# Side-chain swaps in a nanobody against a DUF5615 protein

The target was a bacterial DUF5615 domain-containing protein.

Target sequence: MKFLADMGISLRTVSWLRSVGYDVAHLSEQGLQKLPDHEILIKACAEERIILTIDLDFAQLLAVSGDSLPSVILFRLGNENYHLINQCLTVILSQCQEDLEAGAIISVNNETFRVRRLPI

Starting nanobody, numbered sequentially along the chain: QLQLVESGGGLVQPGGSLRLSCEASGSVSSILLTAWYRQAPGKQRELVAWILSSGGIHYADSVKGRFTISRDNAKNTVYLQMNSLRPEDTAIYYCAAVRTVRGRKKMHWGKGTPVTVSS

This is the structural model for those sequences.
């Protein structure tokens, strides 16, 4: 699985994912800090990456477009830090690989998550 | 339907240049992004560069500063100018496009054009 982290995701989470063997891109490392959300979706589709984000707009954009890809993991944590995000990712990546490969949005709240298969 | 036809590949010496072309025909107005990928023997396919229909451009780190992606709207053609070529650039180069089909994003691939960098 390959990932794309937007500006809301810490580079420490990116480093951790790389250390466990995943291919991860971060918008800041590519000079794409200002890329608008709809173009982030196009980029992720072209690069076959799962989006990691805290930005609720991706869920809305996917709902409007009716797309079945890319998959998005949306963190809706009240007090977000990279340790909590990394803990949630460990569980999600162990349990939801088929959903993420088929096309899903995964919303993470208070260390629980919901899986919705795309399109939504 | 969308067709993508690559051209411009061939044999070139290290330090040389090639220009690859990807001509699109058919449903070209639905293209959101055009990309160049490459695949060397025994390796995974990797992104080289892409250009958004809005004009945004991205390069892989391995080619930044040596390769230039551009578009000619009159010809529905995306170019990859490859300068200062190295043996590690040897691969089959593929054009790909992300387009909208019935409101959804789909990836379309060309058949590829081989590039060999060798003395």
């Amino acid at each position: 699985m390959k990932f794309l982290a937007d500006m809301g995701i810490s580079l420490r989470t990116v480093s951790w994912l790389r250390s466990v063997g995943y291919d991860v891109a971060h918008l800041s490392e590519q000079g794409l800090q200002k890329l608008p959300d709809h173009e982030i979706l196009i980029k992720a589709c072209a690069e076959e990456r799962i989006i990691l984000t805290i930005d609720l707009d991706f869920a809305q954009l996917l709902a409007v477009s009716g797309d079945s890809l890319p998959s998005v993991i949306l963190f809706r944590l009240g007090n977000e830090n990279y340790h909590l995000i990394n803990q949630c990712l460990t569980v999600i990546l162990s349990q939801c690989q088929e959903d993420l490969e088929a096309g899903a949005i995964i919303s993470v709240n208070n260390e629980t998550f919901r899986v919705r298969r795309l399109p939504i | 339907q969308l067709q993508l036809v690559e051209s411009g590949g061939g044999l070139v010496q290290p330090g040389g240049s090639l220009r690859l072309s990807c001509e699109a025909s058919g449903s070209v107005s639905s293209i959101l992004l055009t990309a160049w990928y490459r695949q060397a023997p025994g390796k995974q396919r990797e992104l080289v560069a892409w250009i958004l229909s809005s004009g945004g451009i991205h390069y892989a780190d391995s080619v930044k500063g040596r390769f230039t992606i551009s578009r000619d709207n009159a010809k529905n053609t995306v170019y990859l100018q490859m300068n200062s070529l190295r043996p590690e650039d040897t691969a089959i180069y593929y054009c790909a496009a992300v387009r909208t089909v019935r409101g959804r994003k789909k990836m379309h691939w060309g058949k590829g054009t081989p590039v060999t960098v060798s003395s």

Every binding outcome here came from a predicted score for the interface, and the structures too were computed rather than measured.

## L33D

We begin in CDR1 with L33D, for which predicted affinity fell sharply. Leucine had rested against the target's I42 and A46, whereas the aspartate variant could not be placed with confidence. A charged group was probably a poor match for that nonpolar stretch of helix, and the starting sequence remained the working design.

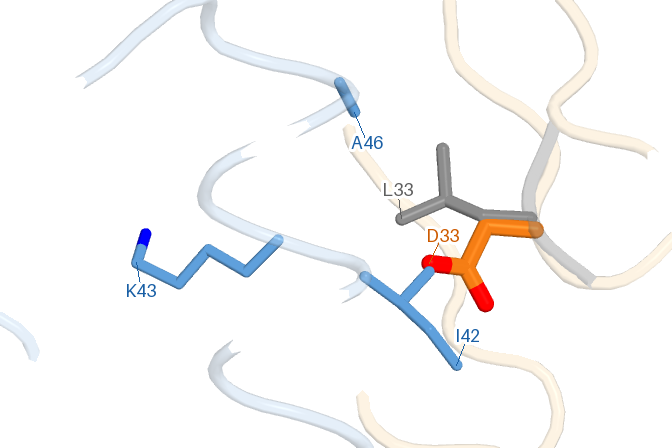
L33D laid onto the earlier design's pose, with the old side chain in gray, the new one in orange, and target residues I42, K43 and A46 in blue. Dashes in these pictures mark polar contacts in a single prediction; the description keeps to bonds found in a majority of the models.

## M107K

With M107K, in CDR3, predicted affinity rose. Methionine had simply leaned on the target's A46. Lysine kept that contact, hydrogen-bonded to the A46 backbone and formed a salt bridge with target E48, while the binder's K105 gained contact with target L41. Lysine plausibly suited the site because it offers both a long hydrocarbon stem and a positive tip. The swap joined the working design.

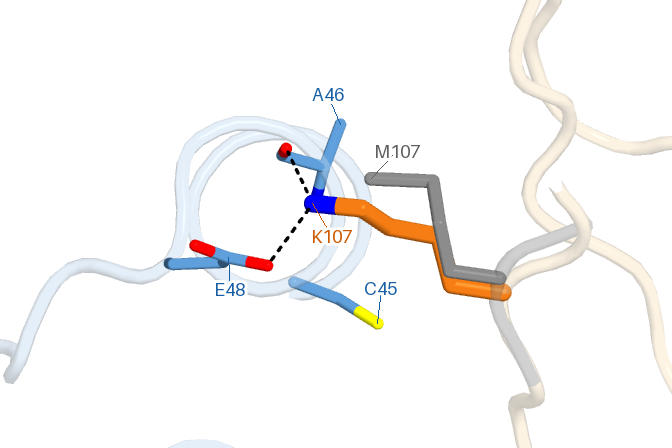
M107K beside target residues C45, A46 and E48.

## K105L

Nearby in CDR3, K105L was predicted to bind far worse. This lysine had lain against the target's L41, I42 and D67, holding D67 through a backbone hydrogen bond and a salt bridge. Leucine cannot pair with a charge, which may have contributed, but the variant gave no reliable pose to inspect.

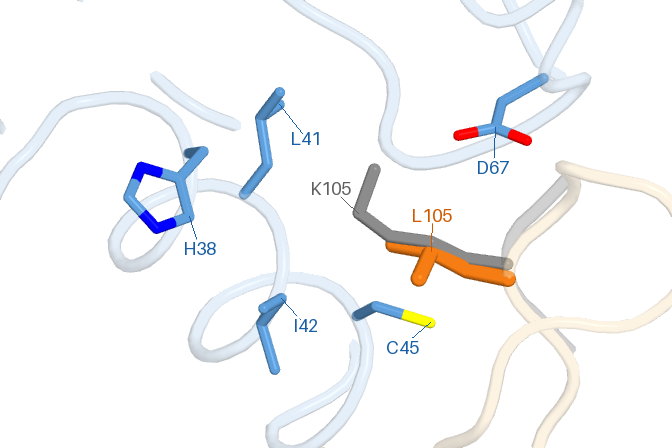
K105L with target residues L41, I42, C45 and D67.

## H58G

The CDR2 swap H58G was far inferior by the score. Histidine had sat against the target's Q30, and with glycine the binder's placement became uncertain. Removing the side chain may have cost both that contact and some local rigidity.

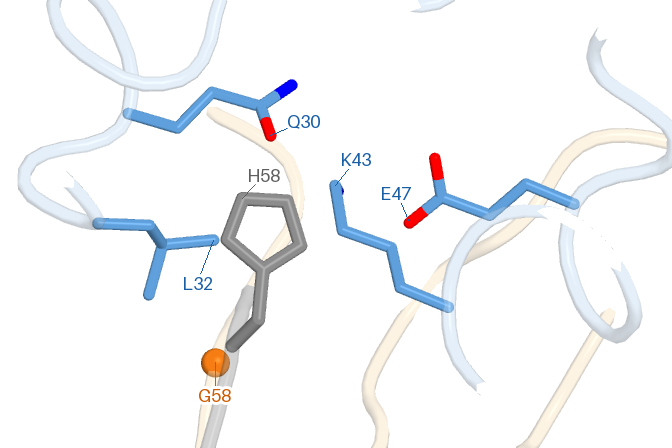
H58G laid onto the earlier design's pose, near target residues Q30, L32, K43 and E47.

## W50Y

Predicted affinity was much lower for W50Y, also in CDR2. Tryptophan had covered the target's L32 and K43 and hydrogen-bonded to its E47. Tyrosine hydrogen-bonded to target K43 and E47 and touched A46, but no longer reached target L32.

Notice the neighbours, too. Although binder H58 gained contact with target E47, binder L33 and Y37 lost their hold on target A46, and binder L52 left target I42. The smaller ring apparently made its new contacts at the expense of the surrounding fit.

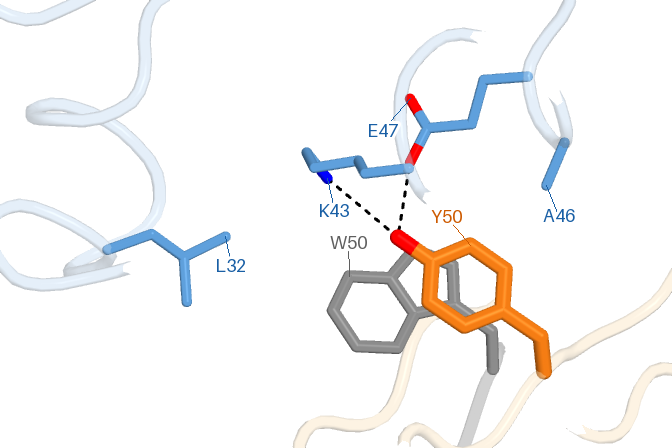
W50Y among target residues L32, K43, A46 and E47.

## L32R

Back in the binder's CDR1, L32R lowered predicted affinity greatly. Arginine still met the target's I42, as leucine had, but binder L52 lost its contact with that residue. A long, charged side chain may have disturbed this nonpolar cluster, though the contacts hardly explain so large a drop.

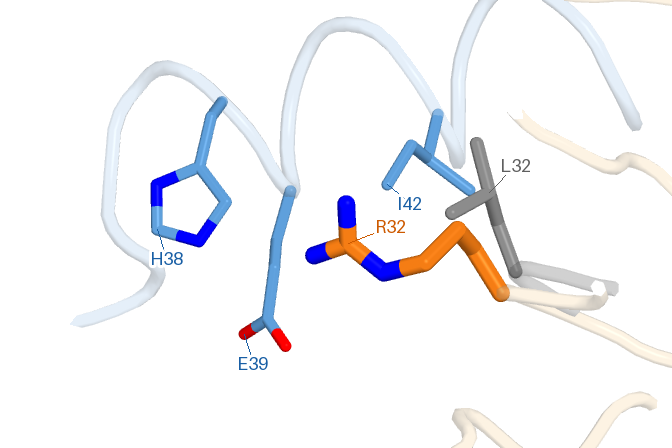
The binder's L32R swap beside target residues H38, E39 and I42.

## S30T

The CDR1 variant S30T was superior by the score and became the working design. Neither serine nor threonine made lasting contact with the target, and binder R104 lost its hydrogen bond to the backbone of target G66. The contacts therefore do not explain the gain, although an effect on loop shape is possible.

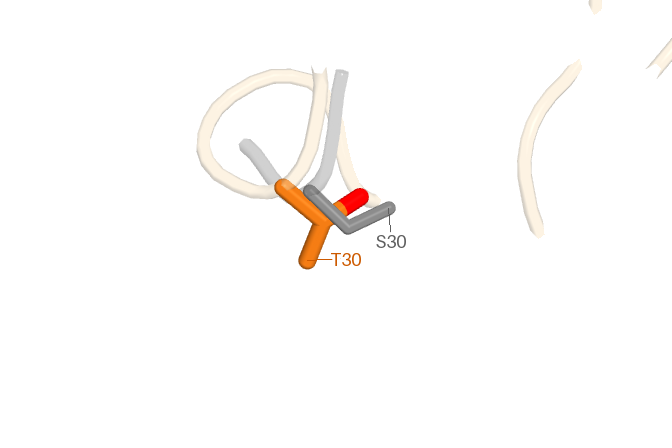
S30T, with no target residue close enough to be drawn.

## K105Y

Predicted affinity fell steeply with K105Y. By now the CDR3 lysine touched the target's C45 as well as L41, I42 and D67. The tyrosine variant had no dependable pose, perhaps because a neutral, rigid ring could neither follow the lysine's path nor replace its salt bridge.

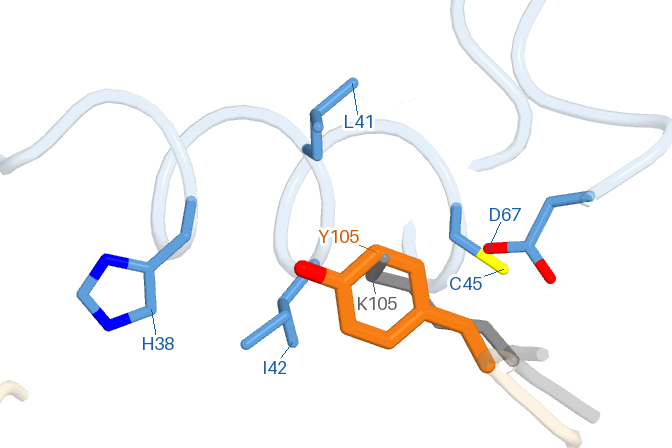
K105Y near target residues H38, L41, I42, C45 and D67.

## L33I

L33I, in CDR1, was predicted to bind worse. Isoleucine kept leucine's contacts with the target's I42 and A46, but binder V98 parted from target I42, and binder K107 lost a hydrogen bond it had by then formed to the backbone of target C45. Since both side chains are nonpolar and equal in size, the position of the branch probably mattered.

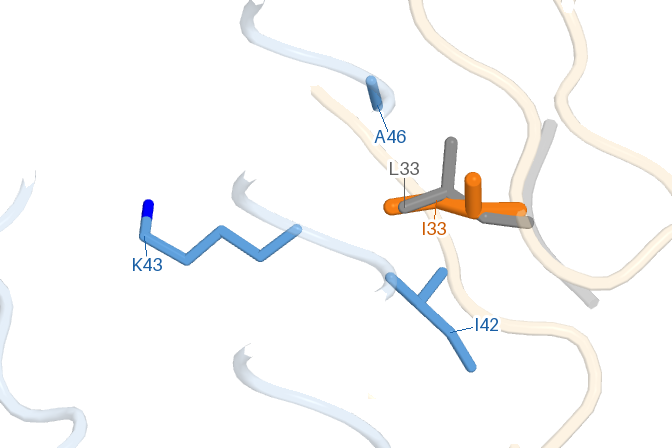
L33I beside target residues I42, K43 and A46.

## L32W

The binder's L32W variant was far inferior by the score. Its CDR1 leucine had nestled against target I42, and with tryptophan no trustworthy arrangement emerged. Taken with the arginine result, this suggested that the site had little tolerance for larger side chains, charged or otherwise.

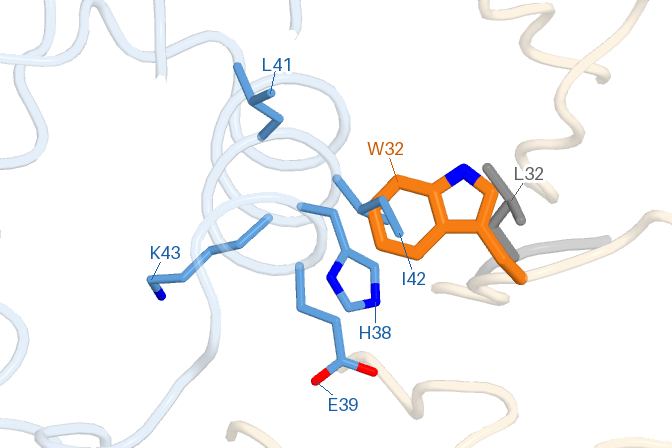
The binder's L32W swap laid onto the earlier design's pose, near target residues H38, E39 and I42.

## H58A

For H58A, predicted affinity was much lower. As with glycine, replacing the CDR2 histidine that met target Q30 left the pose uncertain. Alanine lacks glycine's unusual flexibility, so the missing histidine side chain became the likelier explanation for both results.

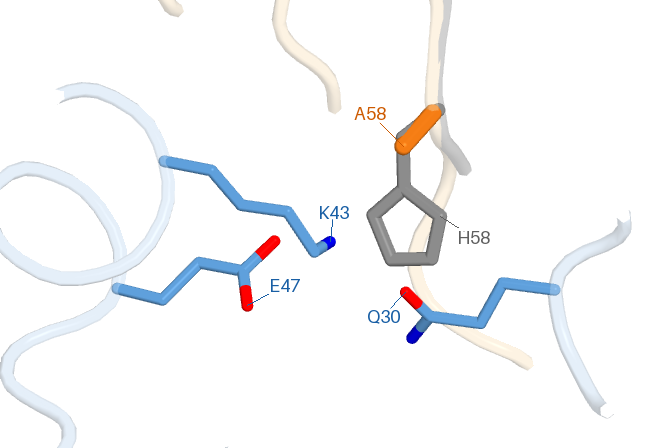
H58A with target residues Q30, K43 and E47.

## K107I

In CDR3, K107I was predicted to bind much worse. Lysine had touched the target's A46, hydrogen-bonded to the backbone of C45 and A46, and paired with E48. Isoleucine merely rested on target C45, and binder K105 lost contact with target L41 and C45. Lysine had now outranked both methionine and isoleucine, pointing to the value of its charged tip.

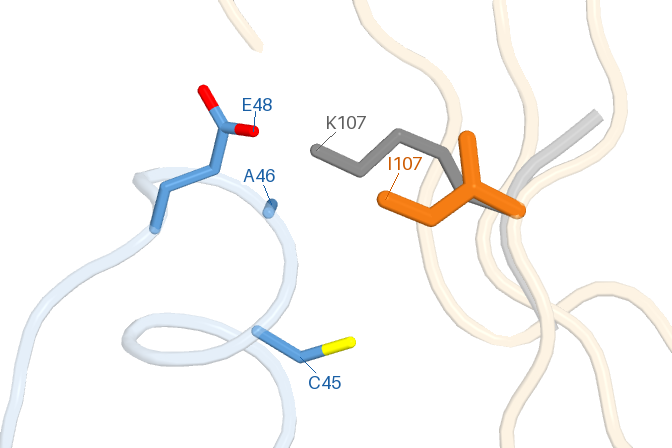
K107I beside target residues C45, A46 and E48.

## G56V

Predicted affinity was higher with G56V, in CDR2. Glycine had made no consistent contact, while valine just grazed the target's L32, L35 and E39. A little extra nonpolar surface near those leucines, or a stiffer loop, might have helped, but such faint contacts leave the cause open. Although binder K107 lost its hydrogen bond to the backbone of target C45, the swap entered the working design.

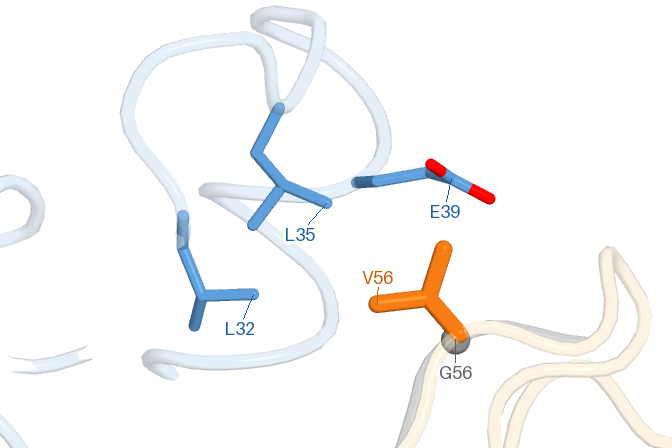
G56V near target residues L32, L35 and E39.

## L33D on the updated working design

Made alongside the retained T30, V56 and K107, L33D again sent predicted affinity sharply down. The CDR1 leucine had still been seated on target I42 and A46, and aspartate again gave no convincing pose. The intervening swaps evidently had not made that patch hospitable to a negative charge.

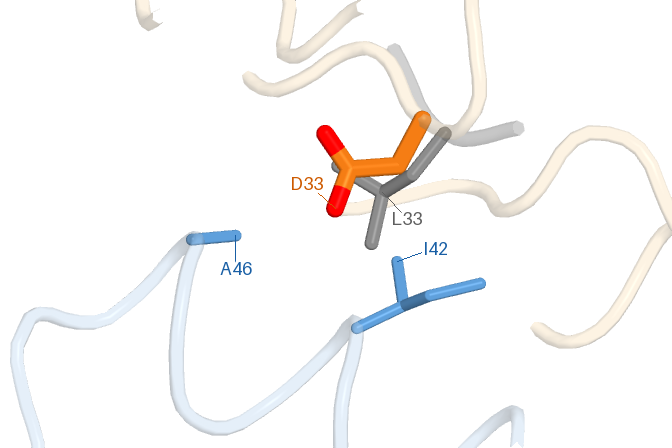
L33D with target residues I42 and A46.

## W50N

W50N was far inferior by the score. The CDR2 tryptophan had spanned the target's L32, K43 and E47, whereas asparagine only brushed A46, and the binder shifted. Binder V56 settled against target L32, and binder H58 traded target Q30 for E47. Binder Y37 lost its hydrogen bond to target A46, and binder V98 left target I42. The large ring seemed to help set how the whole nanobody sat.

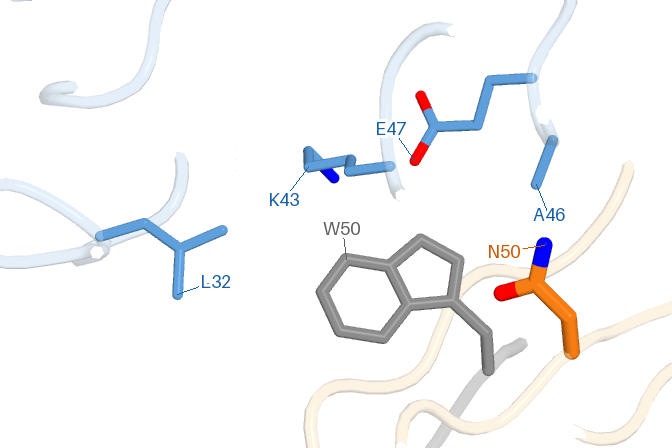
W50N among target residues L32, K43, A46 and E47.

## K105W

With K105W came a large fall in predicted affinity. The CDR3 lysine had stretched across target L41, I42 and C45 and paired with D67, but the tryptophan variant could not be positioned reliably. As with tyrosine, aromatic bulk appeared to be no substitute for a slender, charged chain.

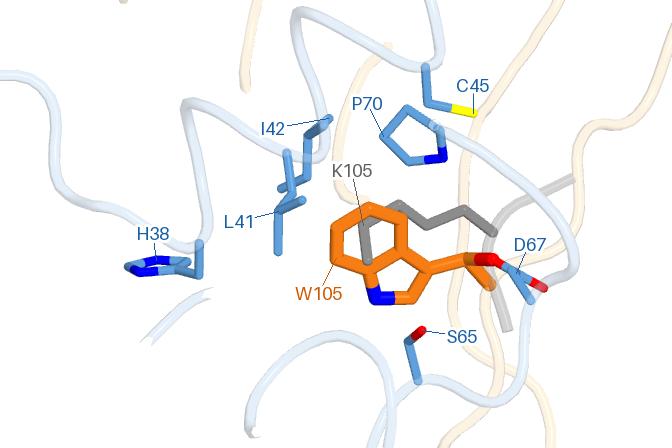
K105W near target residues L41, I42, C45, S65 and D67.

## K105L on the updated working design

K105L, now in the presence of T30 and V56, was predicted to bind worse, though by a smaller margin than before. This time the pose could be read. Leucine kept contact with the target's I42, C45 and D67, along with the backbone hydrogen bond to D67. It lost target L41 and the salt bridge, suggesting that lysine's reach and charge gave it the advantage.

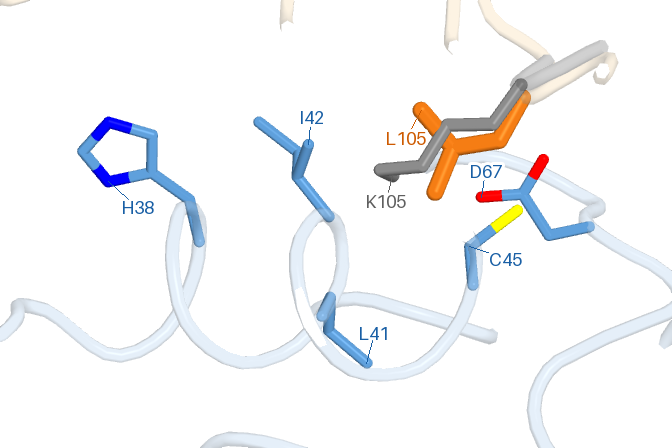
K105L beside target residues H38, L41, I42, C45 and D67.

## K105N

At the same position, K105N had much lower predicted affinity. Asparagine stayed against target D67, keeping the backbone hydrogen bond and replacing the salt bridge with a side-chain hydrogen bond. However, it lost the target's L41, I42 and C45. Polar contact with D67 was apparently insufficient without lysine's charge and long stem.

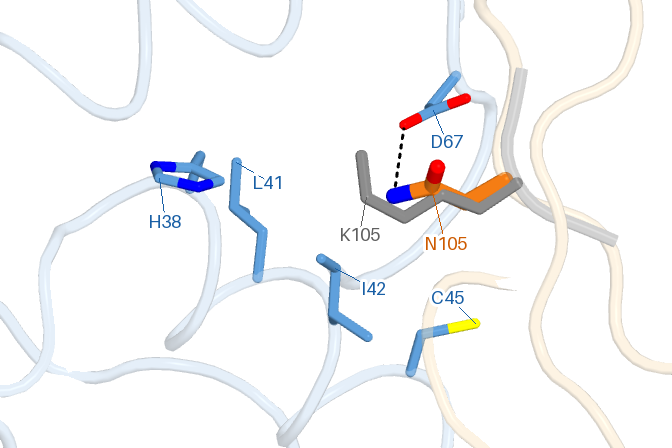
K105N with target residues L41, I42, C45 and D67.

## W50G

W50G, in CDR2, was predicted to bind far worse. Glycine removed the ring that had covered target L32, K43 and E47 and hydrogen-bonded to E47, and no credible pose remained. Like tyrosine and asparagine, it probably left too much of that surface unfilled.

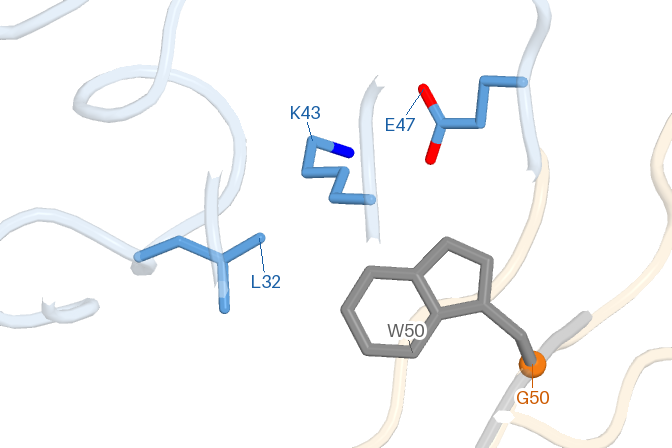
W50G laid onto the earlier design's pose, near target residues L32, K43 and E47.

## S30T, G56V and M107K together

The best design overall carried S30T, G56V and M107K, and its predicted affinity was far higher than that of the start.

Final sequence: QLQLVESGGGLVQPGGSLRLSCEASGSVSTILLTAWYRQAPGKQRELVAWILSSGVIHYADSVKGRFTISRDNAKNTVYLQMNSLRPEDTAIYYCAAVRTVRGRKKKHWGKGTPVTVSS

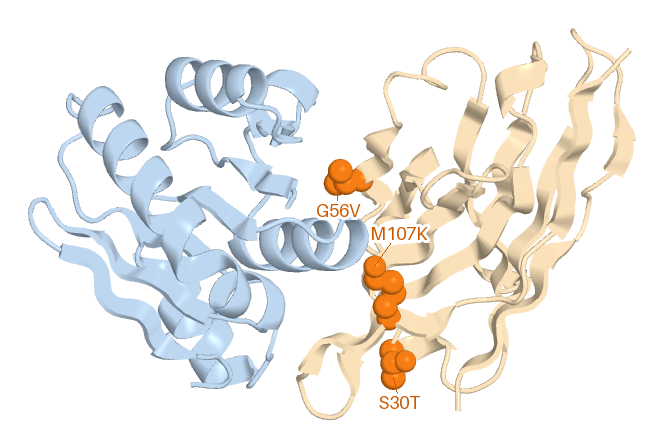
The whole final complex, with the target in pale blue, the binder in pale orange, and the S30T, G56V and M107K side chains as orange spheres.

So what did this target want from a binder? Around its helical I42, C45 and A46, the predictions favored closely fitted nonpolar side chains. Leucine was preferred at binder positions 32 and 33, with the untested L52 and V98 completing the patch. In CDR2, they favored tryptophan at 50, across target L32, K43 and E47, and histidine at 58, against target Q30.

In CDR3, the predictions favored lysine at both 105 and 107, with the stems lying on the target and the tips pairing with its D67 and E48, respectively. Threonine at binder position 30 and valine at 56 also raised predicted affinity, for less certain reasons.

The binder swaps to avoid, by these predictions, were larger residues at 32, a negative charge or altered branching at 33, smaller side chains at 50 or 58, and neutral replacements for either lysine.